Fitting a nanobody to a DUF736 domain

A protein surface that mixes oily side chains with acids and lysines poses an awkward problem: a binder must cover the nonpolar parts without stranding charges away from water. The target here, a DUF736 domain-containing protein, offered such a site across its strands and loops.

The target sequence: MTELSNFIRFNEDGTLSGNIASIAYDIDVAGEPYTSTNKDAPVYRIFAKSPRGRRVELGGIWKKKNQNGGDYLSLSVSTGHGRLNANLGRYPGQDDEDLMAVIPWD

The starting binder, a 120-residue nanobody: QVQLVESGGGMVQPGGSLRLSCAASGFTFSYRWMSWVRRAPGKGPEWVSTIFQNAANTSYADSVKGRFTISRDNAKNTLYLQMNSLKPEDTALYYCATSRGPSTTYFDHWGQGTQVTVSS

Here is the predicted structure of the unmutated complex.
């Protein structure tokens, strides 16, 4: 099995699992749906475990509109080494509709 | 076992309205993206609308924007589609469907469908 990094998987139960990784961090993440009446609220909350195993909320995933009016998902989380801002897109070389790549803005 | 049961279809004249319902069971309804998909005679499935688990976040196919409104009641495990200003080209079998993520072409569970017929 190839180990994946920088991905979000949409699980059958409606939760997320994934990973964010760089030279400075390598963090497994989990996500839960966020229900709100505010359309500007995130659609998912993103969590990870601290080094001693505490559950920590890192940020979220938001629904955004592109210039053509189409929907996309963006991720914004605090890594402990700065804030990661990313879009979710198709994972290269994978033919899995439920697997998305974490694509940093810069 | 996942069940999705649509209702509210029928015959209506052009310009009329219908409200479709979908009763859901066998999964955590409030956690899932919910969609309406329709299949016109002789055609493949056409995505109509999706509502996020955050019910304020909705999206629509261009062909139905301004005429159709998707909504959900998470306390009743029920999805709705309000269809106004109906046209003959809206005639189709309408399915309630759910997906794990943002796809508009892949759904892992479907209902049996409810027929909507728009004609004079």
């Amino acid at each position: 099995m190839t180990e994946l990094s920088n991905f979000i998987r949409f699980n059958e139960d409606g939760t997320l699992s994934g990973n964010i990784a760089s030279i400075a961090y390598d963090i497994d993440v989990a996500g839960e749906p966020y229900t709100s009446t505010n359309k500007d609220a995130p659609v998912y909350r993103i969590f990870a475990k601290s080094p001693r195993g505490r559950r920590v909320e890192l940020g979220g995933i938001w629904k955004k509109k592109n210039q053509n009016g189409g929907d996309y998902l963006s991720l914004s989380v605090s890594t402990g080494h700065g804030r990661l801002n990313a879009n979710l897109g198709r994972y290269p070389g994978q033919d899995d509709e439920d697997l998305m790549a974490v694509i940093p803005w810069d | 076992q996942v069940q999705l049961v649509e209702s509210g279809g029928g015959m209506v004249q052009p310009g009329g309205s219908l409200r479709l319902s979908c009763a859901a069971s066998g999964f955590t309804f409030s956690y899932r993206w919910m969609s309406w998909v329709r299949r016109a005679p002789g055609k493949g499935p056409e995505w109509v609308s999706t509502i996020f688990q955050n019910a304020a976040n909705t999206s629509y196919a261009d062909s139905v924007k301004g005429r159709f409104t998707i909504s959900r009641d998470n306390a009743k495990n029920t999805l709705y589609l309000q269809m106004n200003s109906l046209k003959p080209e809206d005639t189709a079998l309408y399915y309630c469907a759910t997906s794990r993520g943002p796809s508009t072409t892949y759904f892992d569970h479907w209902g049996q469908g409810t027929q909507v017929t728009v004609s004079s």

All structures and binding effects below were computed, not measured, and however plausible they remain predictions. Each round edited the parent, meaning the best design so far. Numbering is sequential along each chain, and CDR1, CDR2 and CDR3 are the nanobody's binding loops.

The first variant, with histidine in place of Arg100 in CDR3, had lower predicted affinity than the parent. Arginine had lain against the target's Phe10 and Asn11 and formed salt bridges with its Glu12 and Asp98. Histidine kept those neighbours but offered only a hydrogen bond to Asp98, suggesting that a shorter, mostly neutral side chain suited this acidic patch less well.

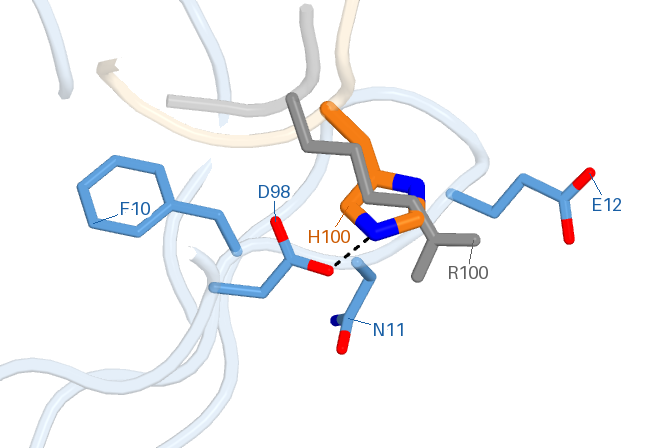
Histidine in place of Arg100 beside target Phe10, Asn11, Glu12 and Asp98, with the old side chain gray, the new one orange and target residues blue. Each close-up shows one of several predicted models, with close polar atoms joined by dashes; the text follows the consensus of the predictions, so the two can differ.

Consider next alanine in place of Tyr31 in CDR1 with serine in place of Thr58 in CDR2, which left predicted binding about the same. Alanine gave up tyrosine's packing against the target's Gly14, Thr15 and Pro33, while serine preserved a backbone hydrogen bond to its Lys63. Neither original side chain seemed essential, but the parent stood.

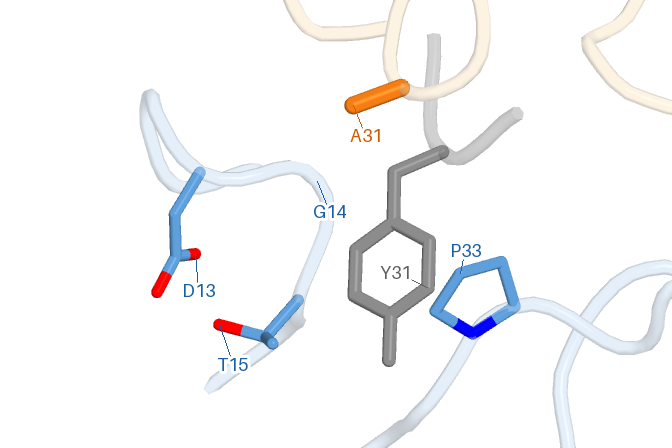
Alanine in place of Tyr31, with target Asp13, Gly14, Thr15 and Pro33.

Glutamine in place of Asn57 in CDR2 was a probable improvement in modelled binding. Asparagine had rested against the target's Lys63. Glutamine, one carbon longer, also reached its Val43 and hydrogen bonded to the backbone of its Lys39, while the binder's Asn54 gained hydrogen bonds to the target backbone. The extra reach may have settled the loop, and this design became the parent.

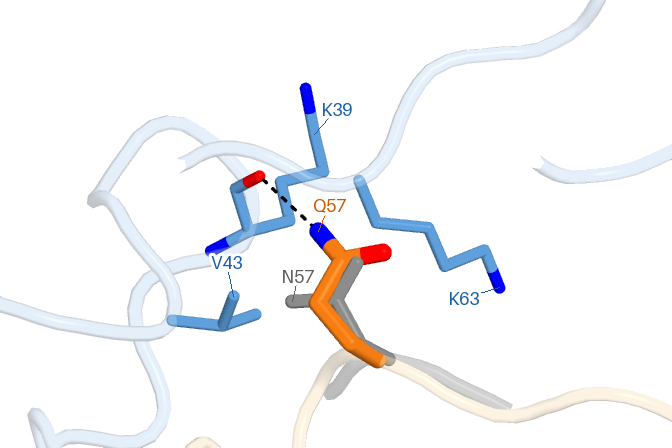
Glutamine in place of Asn57, with target Lys39, Val43 and Lys63.

With glutamine in place of Arg100, predicted affinity fell far below the parent's. No reliable bound arrangement emerged, so the new contacts could not be read. Losing the charge that had paired with the target's Glu12 and Asp98 was a plausible cause.

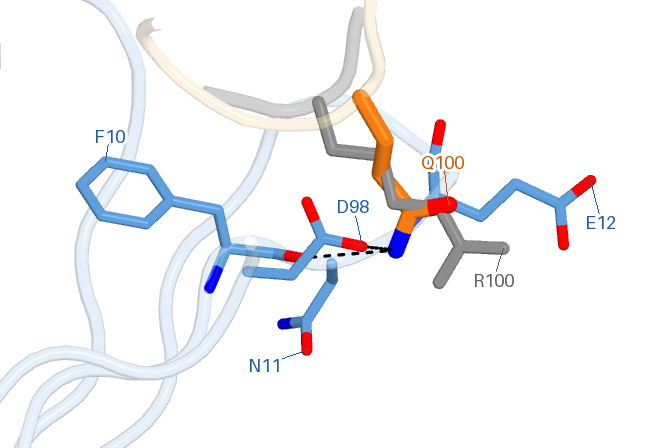
Glutamine in place of Arg100, with target Phe10, Asn11, Glu12 and Asp98.

Carrying asparagine in place of Ala55 in CDR2, the nanobody was predicted to bind more strongly, and the edit was kept. Alanine had shared a backbone hydrogen bond with the target's Ser36, whereas asparagine found no lasting partner. Elsewhere, the binder's Phe52 gained packing against the target's Pro33 and Tyr44, but other contacts were lost, leaving the gain without a clear explanation.

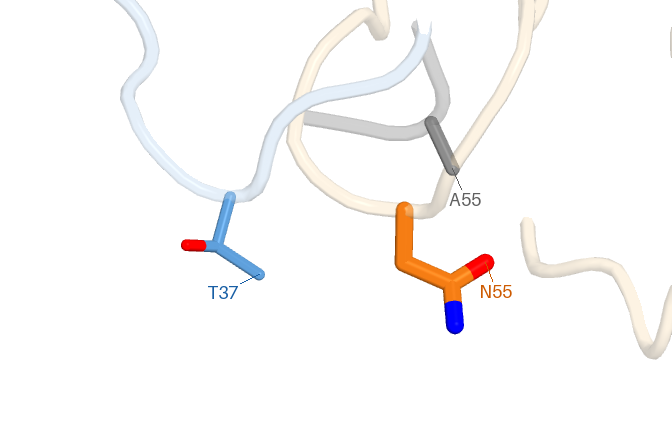
Asparagine in place of Ala55, with target Thr37.

The variant with serine in place of Thr105 in CDR3 had similar predicted affinity to the parent. Neither residue held a steady contact with the target, so threonine's extra methyl group apparently mattered little. The parent stayed unchanged.

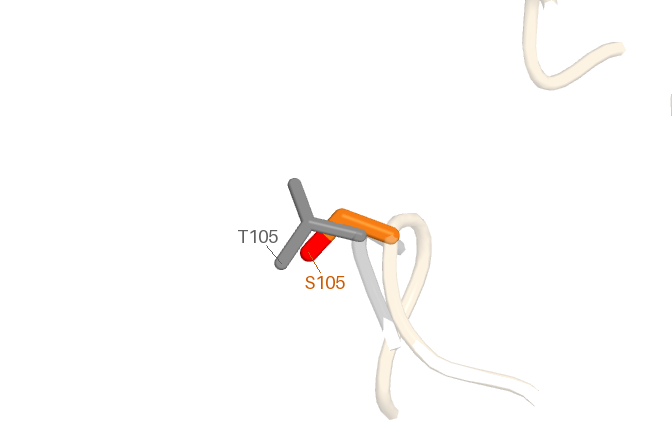
Serine in place of Thr105, with no target residue near enough to draw.

Take glutamine in place of Arg32 in CDR1, which greatly worsened predicted binding. Both residues hydrogen bonded to the backbone of the target's Glu12, but the binder's Asp108 now sat near the target's Asp98, acid against acid. Arginine's positive charge may have been offsetting the negative charges gathered here.

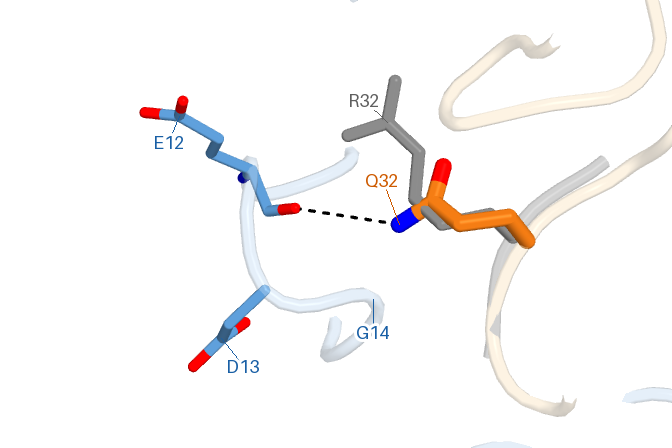
Glutamine in place of Arg32, with target Glu12, Asp13 and Gly14.

Proline in place of Thr58, together with serine in place of Thr105, was a probable gain in modelled binding. Proline lost the backbone hydrogen bond to the target's Lys63, only grazing it and Lys65, and serine just brushed the target's Glu97. Meanwhile, the binder's Asn55 settled against the target's Ser36 and Thr37. Since the serine alone had changed little in the same parent, proline was the likelier cause, perhaps by stiffening the end of CDR2. Both edits were carried forward.

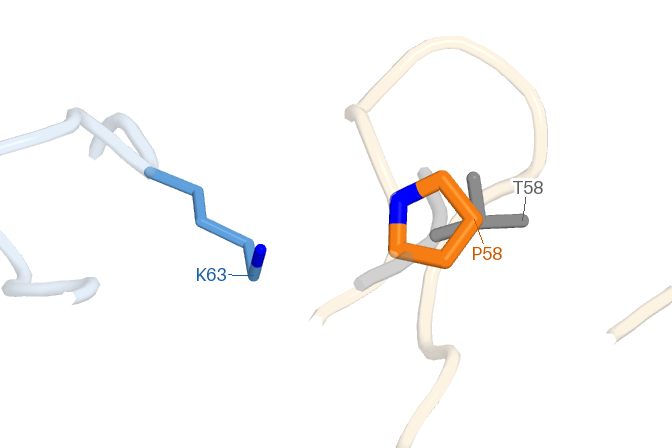
Proline in place of Thr58, with target Lys63.

Predicted affinity held level with arginine in place of Tyr106 in CDR3. Tyrosine had leaned on the target's Glu97, while arginine only skimmed Glu97 and Asp98 and formed no salt bridge. New hydrogen bonds to Glu97 from the binder's Ser103 and Ser105 may have compensated. The edit was not kept.

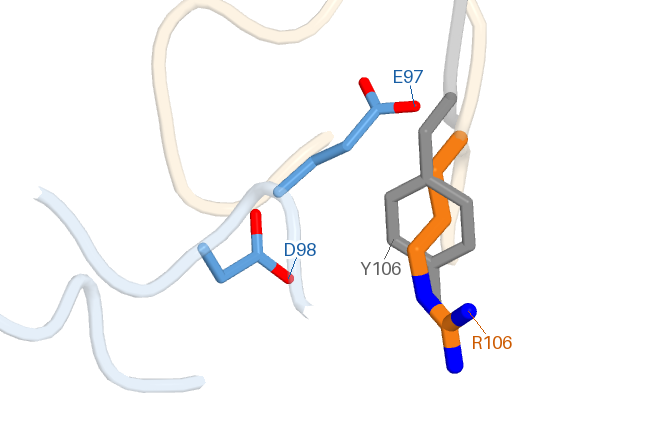
Arginine in place of Tyr106, with target Glu97 and Asp98.

With phenylalanine in place of Gly101 in CDR3, the nanobody was expected to be a weaker binder than the parent. Glycine had hardly touched the target's Phe10 and Asp98, and the ring pressed against both, plus Glu97 and Met100. However, the binder's Gln53 and Asn55 lost packing, so filling this space may have disturbed the fit of CDR2.

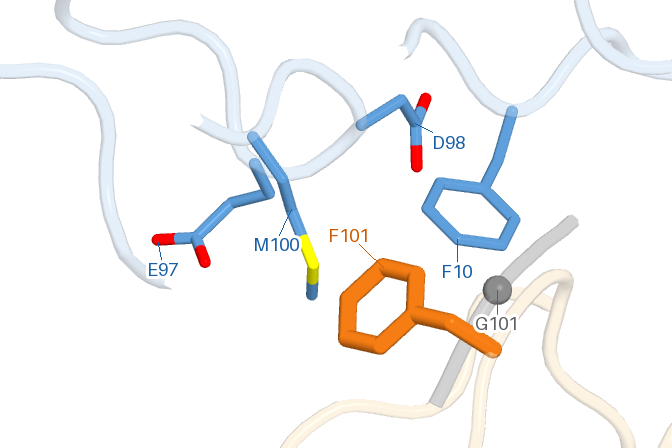
Phenylalanine in place of Gly101, with target Phe10, Glu97, Asp98 and Met100.

The variant with lysine in place of Arg100 had lower computed affinity. Lysine kept the same neighbours and formed salt bridges with the target's Glu12 and Asp98, where this parent's arginine bridged only Asp98. The binder's Asp108 also came close to the like-charged Glu12. Charge alone seemed insufficient, and arginine's flat, branched tip probably mattered too.

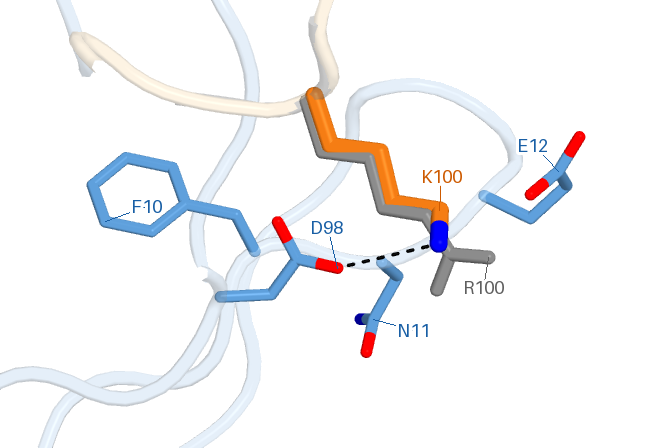
Lysine in place of Arg100, with target Phe10, Asn11, Glu12 and Asp98.

Consider histidine in place of Ser103 in CDR3, which worsened predicted binding. Serine had scarcely met the target's Glu97, whereas histidine lay against it and hydrogen bonded to its backbone and to Asp98. Yet the binder's Pro102 lost contact with the target's Met100. The new polar bonds may not have repaid that nonpolar packing.

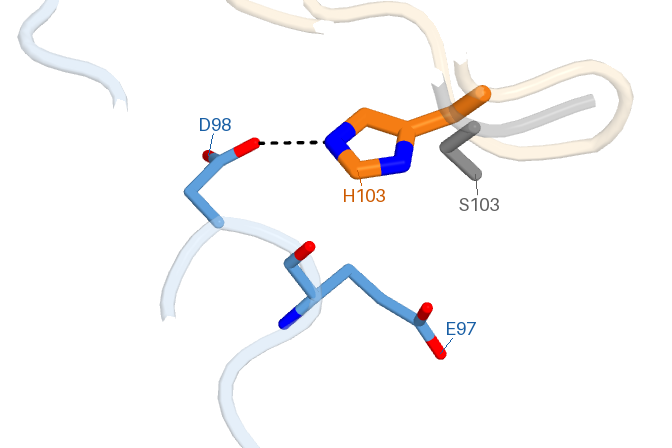
Histidine in place of Ser103, with target Glu97 and Asp98.

Isoleucine in place of Gly101 was a large predicted impairment. It packed against the target's Phe10, which glycine had only brushed, but the nanobody shifted on the target and CDR2 traded contacts, with its Asn55 leaving the target's Ser36 and Thr37. Taken with the phenylalanine round, this suggested a need for glycine's small size or backbone freedom.

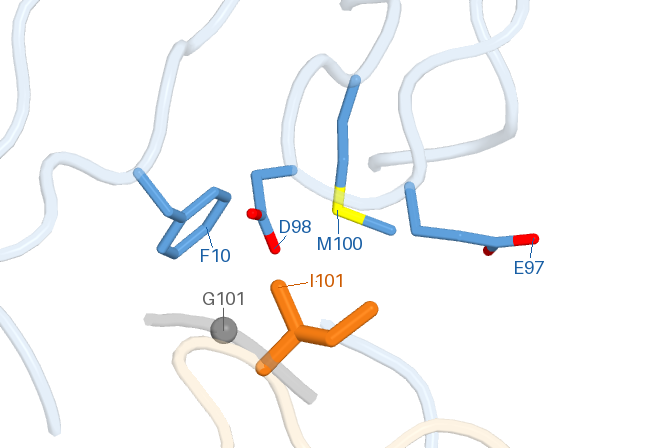
Isoleucine in place of Gly101, with target Phe10, Glu97, Asp98 and Met100.

Modelled affinity decreased with tyrosine in place of Ser59 in CDR2. Serine had hydrogen bonded to the target's Lys63 and Asp71, and tyrosine merely rested against them. Its ring probably carried the hydroxyl too far out to serve that charged pair.

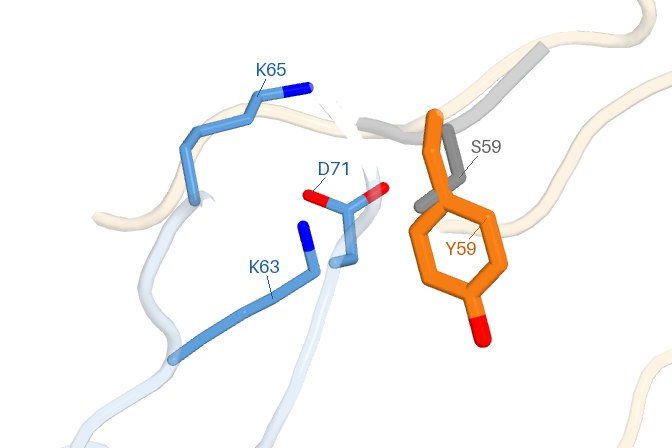
Tyrosine in place of Ser59, with target Lys63, Lys65 and Asp71.

Carrying leucine in place of Phe52 in CDR2, the nanobody was predicted to bind far more weakly. Phenylalanine had spanned the target's Pro33, Val43 and Tyr44. Leucine missed Pro33, and the binder's Gln53 lost its hydrogen bond to the target's Thr35. This nonpolar patch appeared to need the breadth of a flat ring.

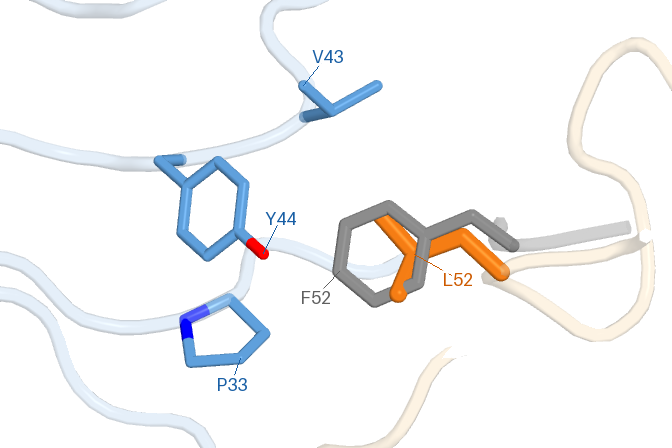
Leucine in place of Phe52, with target Pro33, Val43 and Tyr44.

The variant with arginine in place of Ser105 had much the same predicted affinity as the parent and was not kept. Arginine turned a glancing contact with the target's Glu97 into a salt bridge, but also approached the target's Arg90. Attraction and repulsion may have cancelled.

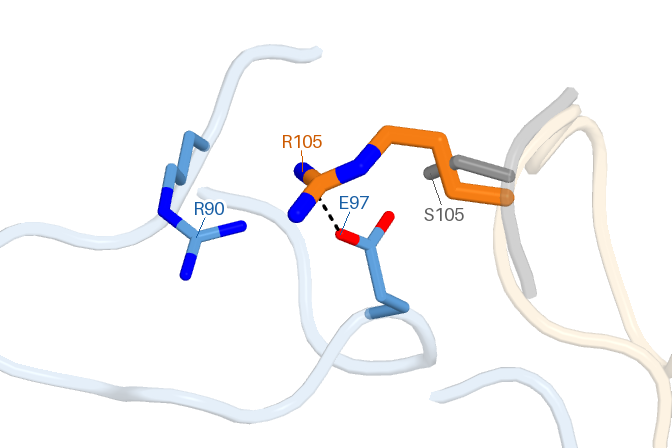
Arginine in place of Ser105, with target Arg90 and Glu97.

The best design was therefore the one from round eight, with asparagine in place of Ala55, glutamine in place of Asn57, proline in place of Thr58 and serine in place of Thr105. It was predicted to bind far better than the start, with a confidently modelled interface.

Its sequence: QVQLVESGGGMVQPGGSLRLSCAASGFTFSYRWMSWVRRAPGKGPEWVSTIFQNNAQPSYADSVKGRFTISRDNAKNTLYLQMNSLKPEDTALYYCATSRGPSTSYFDHWGQGTQVTVSS

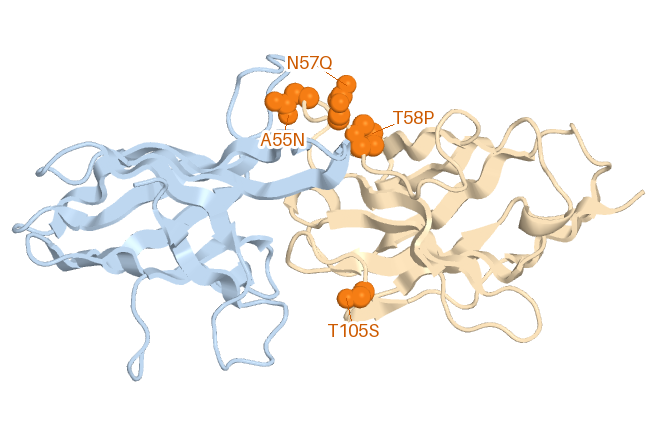
The whole final complex, with the target pale blue, the binder pale orange and side chains that differ from the start as orange spheres.

Around the target's Phe10, Glu12 and Asp98, the predictions favored arginine at binder positions 32 and 100, glycine at 101 and a small serine at 103. Across the strands, they favored an aromatic ring at binder position 52, over the target's Pro33, Val43 and Tyr44, and a short hydroxyl side chain at 59, beside its Lys63 and Asp71. The binder's Trp33 and Pro102 also packed against the target, though neither was edited.

The predicted gains centred on CDR2, with amides at binder positions 55 and 57 and proline at 58, while positions 31, 105 and 106 tolerated the edits tried. The predictions argued against replacing Arg32 or Arg100, shrinking Phe52, or adding bulk at binder positions 59, 101 and 103, even where the larger side chain made new contacts.